# Substitutions in a minibinder against a Cellvibrionaceae histidine kinase

The target is a histidine kinase from Cellvibrionaceae, possibly a single domain of it.

Target sequence: MTSSVDAETLTMLKDVMEDDFDTLITTYVDDVVARIPRLKAALGSQNFEDLRHCAHSLKGSSSNLGALPLADLCMQVETLAKEMCVEGVEPLLTQIETEFHQVKAQLEAF

Starting minibinder sequence: SRRVQRKVDARKAHFARIRKDFAVLLEREIEKLPSGEAKRRARREKKERMESLDKRFDRGLKRYRRELEALYAALGLN

Here is the predicted structure of the unmutated complex.
């Protein structure tokens, strides 16, 4: 099974953060939950600047925790937003939601 | 070895990004506190937590380097 989150990264973070690891994970999960509706709203209004900024931020936080497939999806949204292109964004947002479900489960089980 | 150093440097850079985000998170929570005294106490605690986190990372990084050196020596890559 392909991992949605890099175990080496999570092991290092858990060893270093100790009791703060759960806080880091909870903060990330809550942030993604809040940002997905923002991505959808930005697409619906064709606000490419908000779409780009939101995707960029989510890419960074996902990459930092080792959620690399999710970060890649966010990078693709960011790229389309820079090009002011709506085609393809909606399917990517759906894939982001699906991938996030797997990321959340793996982070909470770690 | 050059391979080992690249991996060690990458892990350091990665941790620095997480450390920065975590420090910002803690500061955001501190700013919600109701008084200057509560904020000052929380900032002292934050400093101690960040220092402890740095020490744990440094120890882990030294261990990581040793493990990589041993692995690459066993594989003949150094």
């Amino acid at each position: 099974m392909t991992s949605s989150v890099d175990a080496e990264t999570l092991t290092m973070l858990k060893d270093v953060m100790e009791d703060d690891f759960d806080t880091l994970i909870t903060t990330y999960v809550d942030d993604v939950v809040a940002r997905i509706p923002r991505l959808k709203a930005a697409l619906g209004s064709q606000n490419f600047e908000d779409l780009r900024h939101c995707a960029h931020s989510l890419k960074g936080s996902s990459s930092n925790l080792g959620a690399l497939p999710l970060a890649d999806l966010c990078m693709q949204v960011e790229t389309l937003a820079k090009e002011m292109c709506v085609e393809g964004v909606e399917p990517l947002l759906t894939q982001i939601e699906t991938e996030f479900h797997q990321v959340k489960a793996q982070l909470e089980a770690f | 070895s050059r391979r080992v150093q690249r991996k060690v440097d990458a892990r350091k850079a990665h941790f620095a990004r997480i450390r920065k985000d975590f420090a910002v998170l803690l500061e955001r929570e501190i700013e919600k506190l109701p008084s200057g005294e509560a904020k000052r106490r929380a900032r002292r605690e934050k400093k101690e937590r960040m220092e402890s986190l740095d020490k744990r990372f440094d120890r882990g990084l030294k261990r990581y380097r040793r493990e990589l050196e041993a692995l690459y020596a066993a594989l003949g890559l150094n």

All structures and binding effects described here are computed predictions, not laboratory measurements.

Round 1. R49I changes an arginine in the binder's second helix that forms a salt bridge with target Asp20. The result is a large predicted loss against the starting design, which remains the reference. The variant cannot be placed on the target with confidence. Isoleucine is short and uncharged, so the missing charge pair is a likely cause.

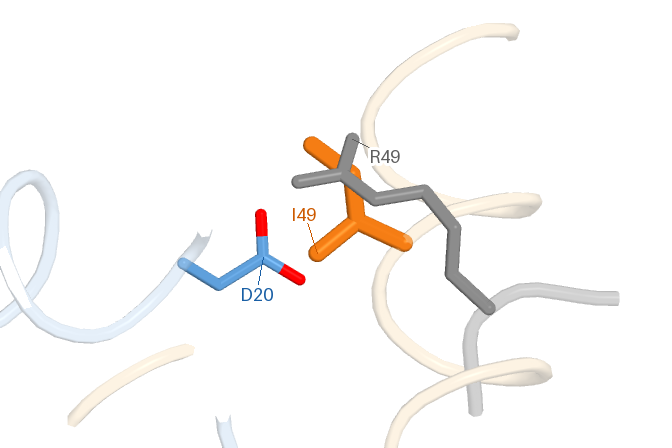
R49I beside target Asp20, with the old side chain in gray, the new one in orange and the target in blue. Here and below, any dashes link polar atoms that lie close in one sampled model; the description keeps to bonds found in a majority of the models.

Round 2. L25V shortens a leucine in the binder's first helix that rests against target Thr27. The substitution is predicted to be neutral and is not kept. Valine only grazes Thr27, which suggests that a smaller nonpolar group suffices here in this design.

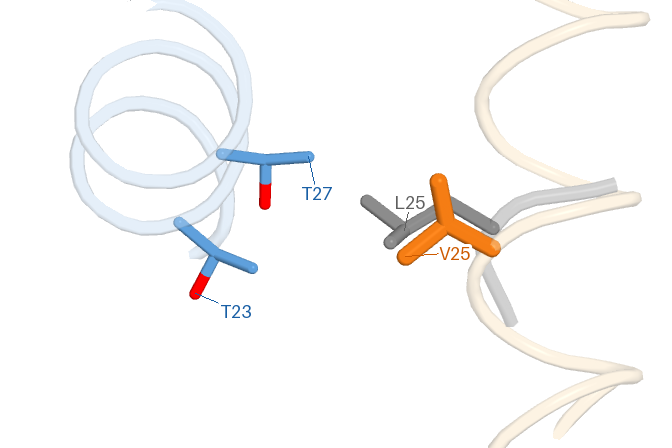
L25V with target Thr23 and Thr27.

Round 3. R56T replaces a second-helix arginine that lies against target Val16 and Glu18, hydrogen bonding to the backbone of the first and forming a salt bridge with the second. Computed binding goes down sharply, and the reference stays. No reliable binding arrangement emerges. Threonine probably lacks both the reach and the charge to engage this acidic stretch.

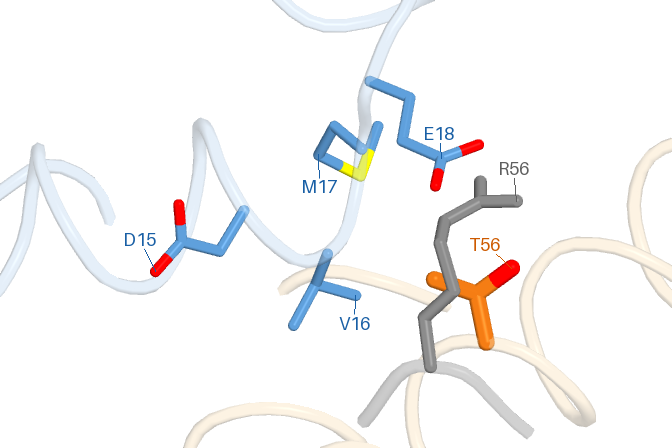
R56T with target Asp15, Val16, Met17 and Glu18.

Round 4. F22L removes an aromatic ring from the first helix, where it contacts target Met17 and Asp20. This is predicted to be strongly deleterious and is discarded. The position of the binder becomes uncertain. Leucine is also hydrophobic, so the ring's size and flat shape may be what matters.

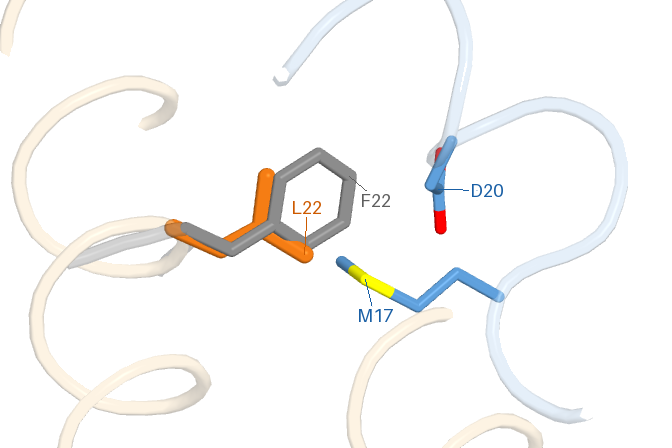
F22L with target Met17 and Asp20.

Round 5. F57Y adds a hydroxyl to a second-helix phenylalanine that touches target Met12 and Val16. The predicted effect is strongly negative, leaving the reference unchanged. Tyrosine keeps the Val16 contact but loses Met12. One possibility is that the longer, polar-tipped ring fits poorly against these nonpolar side chains.

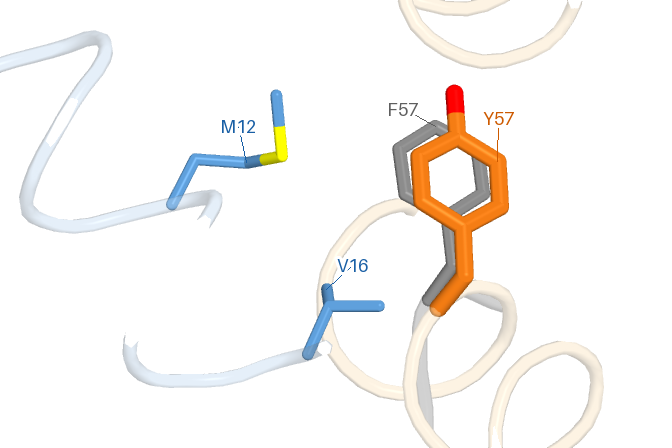
F57Y with target Met12 and Val16.

Round 6. F57N puts a small amide in place of the same ring, the one touching target Met12 and Val16. It is predicted to be harmless, though it is not adopted. Asparagine also keeps only Val16, while binder Phe15 gains target Met17 and binder Arg11 loses its salt bridge to target Glu8. Neither polarity nor the lost Met12 contact can therefore explain the tyrosine result alone, and extra bulk is the more plausible problem.

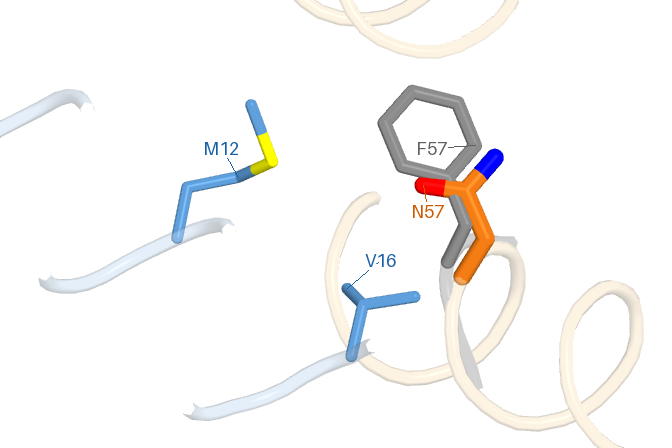
F57N with target Met12 and Val16.

Round 7. I18V trims one carbon from a first-helix isoleucine in contact with target Leu13 and Asn64. Computed binding goes up, and this variant becomes the reference. Valine touches the same two residues, so the contacts do not explain the gain. The smaller side chain may simply sit more comfortably.

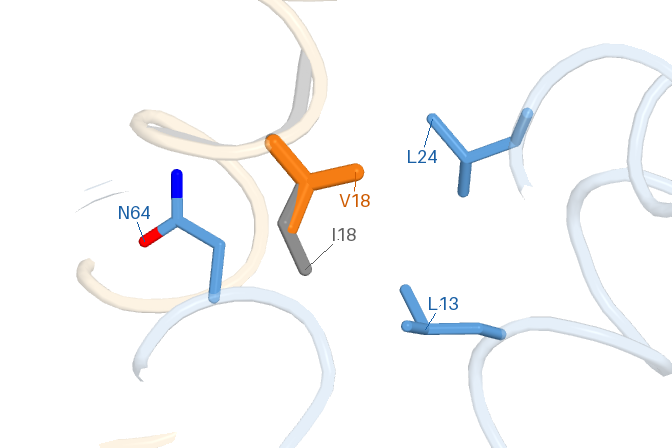
I18V with target Leu13, Leu24 and Asn64.

Round 8. E29R reverses the charge of a first-helix glutamate that has no consistent contact with the target. Computed binding holds level, and the glutamate is retained. Arginine just brushes target Thr23 and Thr27, neither of which offers it a charged partner.

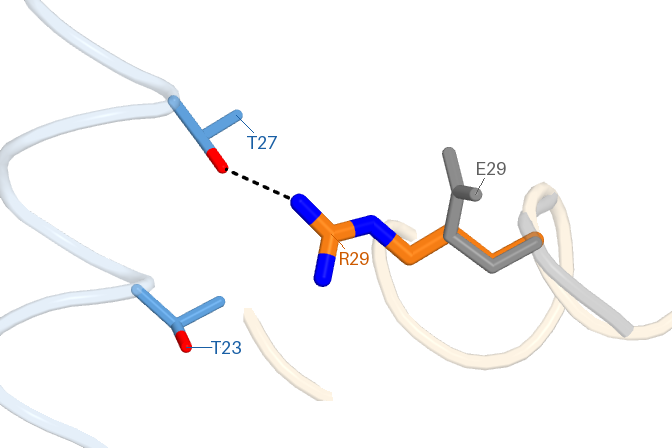
E29R with target Thr23 and Thr27.

Round 9. R56K exchanges one positive side chain for another in the second helix. In the reference, the arginine hydrogen bonds to the backbone of target Val16 and lies against Glu18, with which it forms a salt bridge. A large predicted gain follows, making the design with both I18V and R56K the reference. Lysine hydrogen bonds to the backbone of target Met17, rests on Met17 and Glu18, and forms salt bridges with Asp19 and Asp20. The binder also shifts: its Phe15, Val18 and Asp21 pick up target Met12, Met17 and Ser61, respectively. Its Arg11 loses the salt bridge to target Glu8, while His14 leaves target Thr9 and Val18 leaves target Asn64. Lysine's compact charged tip probably suits the paired aspartates, though the new seating may contribute too.

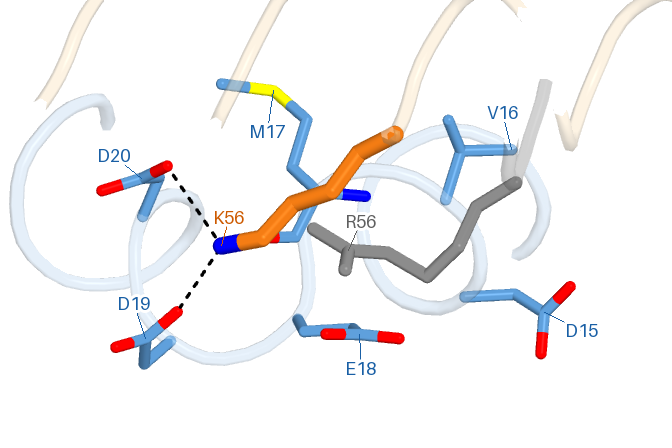
R56K with the target stretch from Asp15 to Asp20.

Round 10. E48A removes a second-helix glutamate that makes no lasting target contact. The substitution is predicted to be neutral and is not carried forward. Alanine makes no steady contact either. Although this position neighbours binder Arg49, its side chain appears to lie outside the interface.

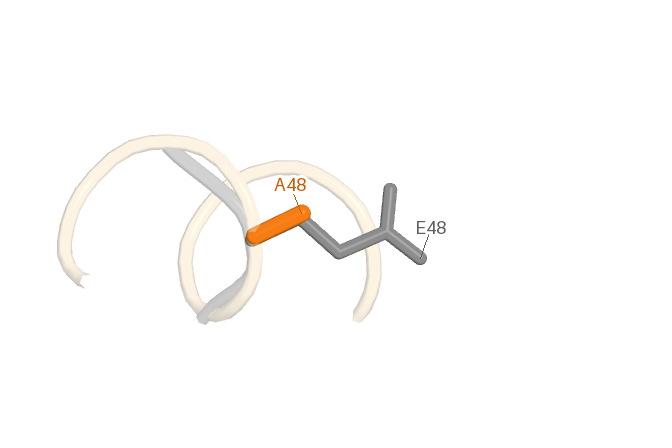
E48A, with no target residue near enough to be drawn.

Round 11. F22V shrinks the first-helix ring that now lies against target Asp20, Thr23 and Leu24. Computed binding falls steeply, so phenylalanine stays. Valine makes only glancing contact with target Met17 and Leu24. Binder Leu25 also loses target Tyr28, and binder Lys56 loses its backbone hydrogen bond to Met17. As with leucine, a smaller side chain seems unable to fill the space.

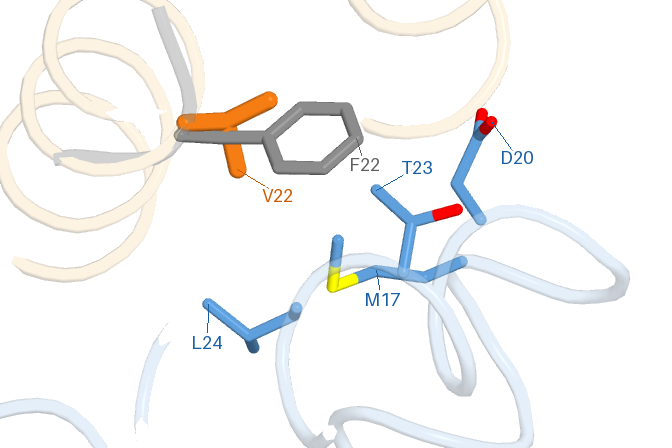
F22V with target Met17, Asp20, Thr23 and Leu24.

Round 12. N78D places a negative charge on the binder's C-terminal loop residue, which has no stable contact with the target. There is no predicted gain or loss to speak of, and the reference stands. Aspartate likewise finds no partner, probably because this end is too far away.

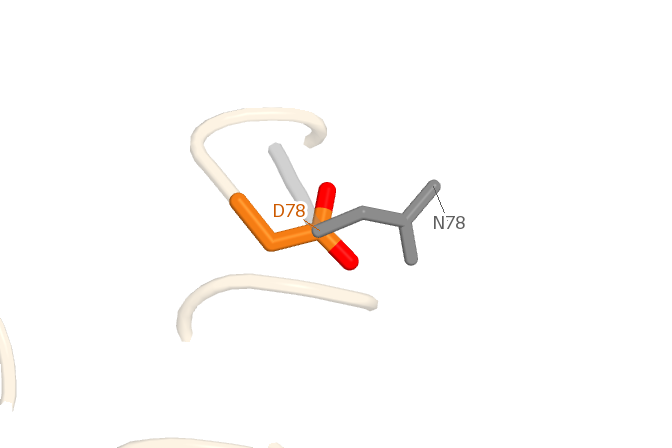
N78D, with no target residue within drawing range.

Round 13. A74E lengthens and charges an alanine late in the second helix that does not engage the target. It is predicted to be harmless but is not retained. Glutamate also stays clear of the interface, suggesting that this surface has room for a charged residue.

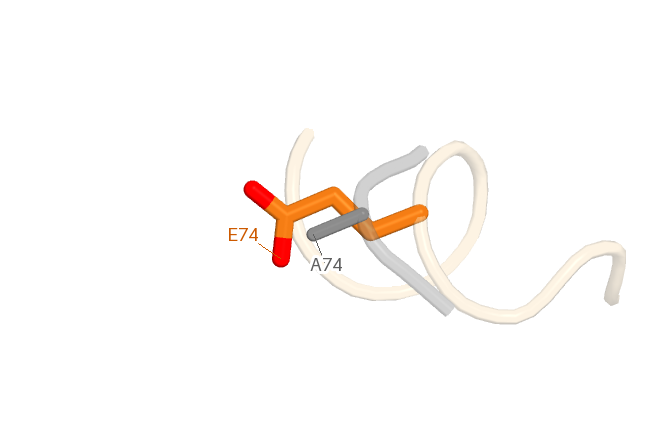
A74E, with no target residue close enough to show.

Round 14. H is the incoming residue in K56H, replacing the lysine that pairs with target Asp19 and Asp20, touches Met17 and Glu18, and hydrogen bonds to the Met17 backbone. The predicted effect is strongly negative, and lysine stays. Histidine keeps only the Glu18 contact. Several other changes from round 9 are undone, with binder Phe15, Val18 and Asp21 losing the partners they had gained. Histidine is shorter and usually uncharged, so this result, like threonine's, points to a need for a long, positive side chain.

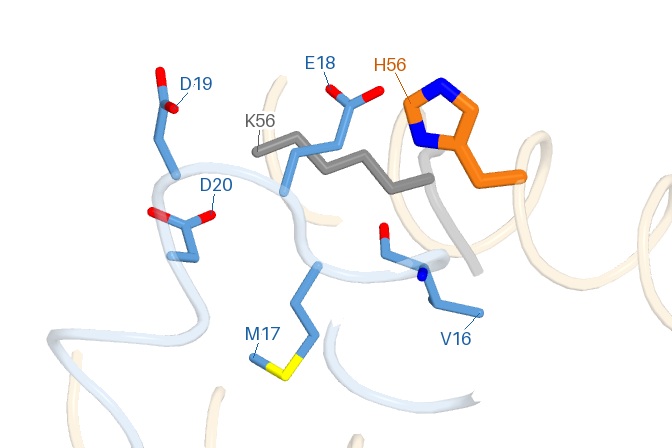
K56H with target Val16, Met17, Glu18, Asp19 and Asp20.

Round 15. V18W introduces the largest side chain where the binder's valine meets target Leu13 and Met17. This is predicted to be very harmful and is dropped. Tryptophan touches target Met12, Leu13 and Asn64 and hydrogen bonds to Asn64, but the binder moves. Its His14 and Arg17 lose their hydrogen bonds to Asn64, and its Asp21 leaves target Ser61. New contacts from binder His14 to target Thr9 and binder Leu25 to Asn64 apparently do not compensate. Together with round 7, this suggests that space here is tight.

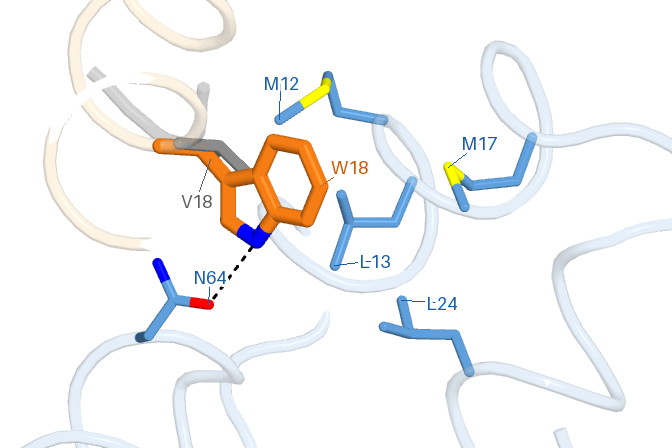
V18W with target Met12, Leu13, Met17, Leu24 and Asn64, the old binder overlaid on the new pose.

Round 16. D21E extends a first-helix aspartate that touches target Ser61 and hydrogen bonds to Asn64. The outcome is a large predicted loss, and aspartate is kept. Glutamate preserves both interactions, so the local contacts offer no explanation. Elsewhere, binder Val18 regains Asn64, but binder Leu25 loses target Tyr28 and binder Arg63 loses a salt bridge to target Asp15. The extra carbon may nudge the helices out of alignment with the target.

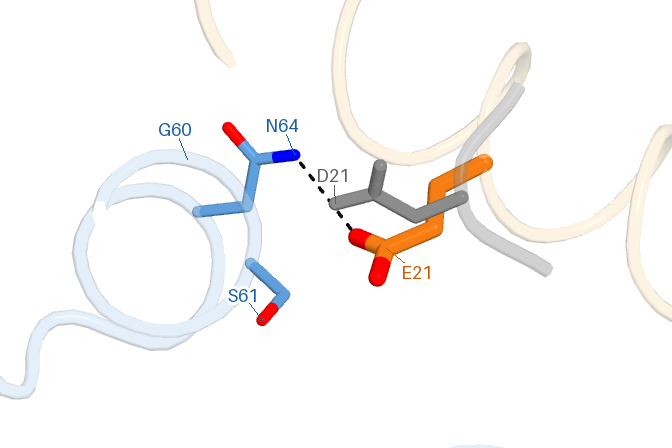
D21E with target Gly60, Ser61 and Asn64.

Round 17. R11K alters a first-helix arginine that leans against target Met12. Computed binding is essentially unchanged, as is the reference. Lysine keeps that contact, while binder His14 gains target Leu13 and binder Tyr64 gains Met12. Either long side chain can presumably offer the methionine a similar hydrocarbon surface.

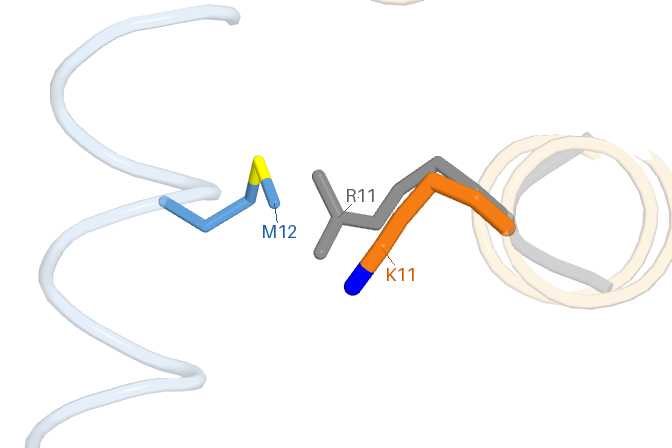
R11K with target Met12.

Round 18. R49Y replaces the second-helix arginine that forms a salt bridge with target Asp20 and now also touches and hydrogen bonds to Thr23. It is predicted to be strongly deleterious and is set aside. Tyrosine contacts and hydrogen bonds to Asp20, but the charge pair and the Thr23 interactions are gone. Binder Phe22 trades target Asp20 for Met17, while binder Val18 and Lys56 lose side-chain packing with target Met17 and Glu18, respectively. Read alongside round 1, this suggests that the positive charge is hard to replace.

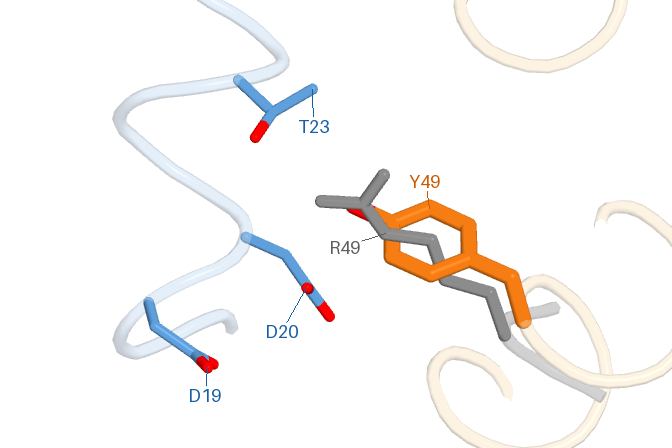
R49Y with target Asp19, Asp20 and Thr23.

Round 19. L25Q puts a polar amide on the first helix, where leucine now spans target Thr27, Tyr28 and Asp31. Computed binding goes down markedly, so leucine remains. Glutamine holds only Thr27, and binder Val18 regains target Asn64. Since valine was tolerated, nonpolar character may matter more than size, although that test came before the binder shifted.

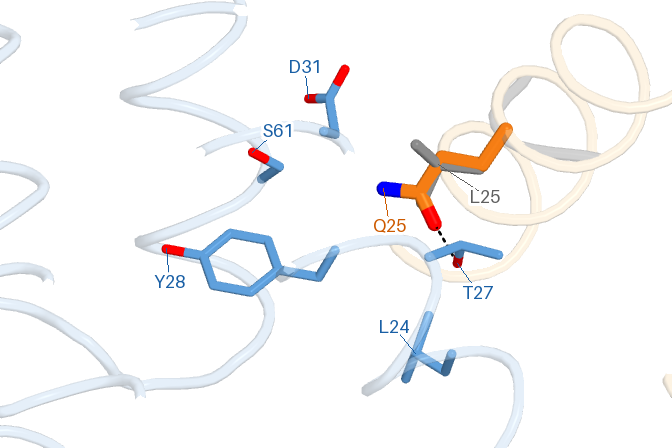
L25Q with target Leu24, Thr27, Tyr28, Asp31 and Ser61.

The best design overall is the reference from round 9, which carries I18V and R56K. Its predicted binding is far better than that of the starting design, and its interface is modelled with confidence.

Final sequence: SRRVQRKVDARKAHFARVRKDFAVLLEREIEKLPSGEAKRRARREKKERMESLDKKFDRGLKRYRRELEALYAALGLN

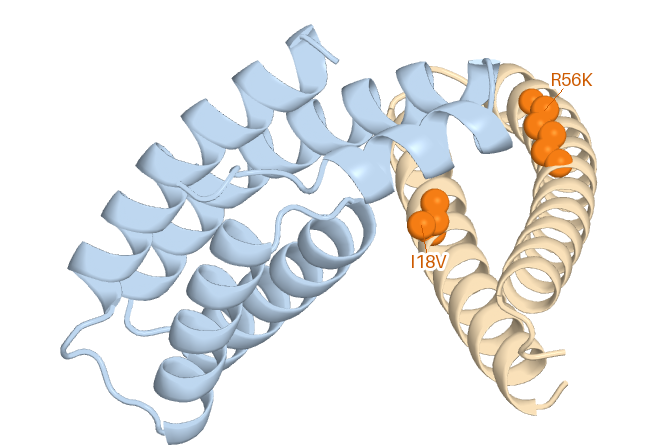
The final complex, with the target in pale blue, the binder in pale orange and the side chains that differ from the start as orange spheres.

Against this target, the predictions favor long, positive side chains facing the acidic patch at Asp19 and Asp20. Lysine is the best residue tried at binder position 56, and arginine at position 49. Uncharged replacements at either site bring large predicted losses.

The favored packing depends on size. Binder position 22 needs the bulk of phenylalanine against target Asp20, Thr23 and Leu24, whereas position 18 prefers a small valine against target Leu13 and Met17. Position 25 is best kept nonpolar beside target Thr27 and Tyr28. Position 57, near target Val16, accepts phenylalanine or, in the starting design, asparagine.

At target Ser61 and Asn64, the predictions favor a short aspartate at binder position 21. Binder His14 and Arg17 also hydrogen bond to Asn64, while binder Arg28 and Arg63 pair with target Asp31 and Asp15, but none of these four was varied. Binder positions 11, 29, 48, 74 and 78 each tolerate the one substitution tried.

The changes to avoid, according to the predictions, are removing the charge at binder position 49 or 56, shrinking Phe22, making position 25 polar, and enlarging position 18, 21 or 57, even when the larger residue keeps its contacts or adds new ones.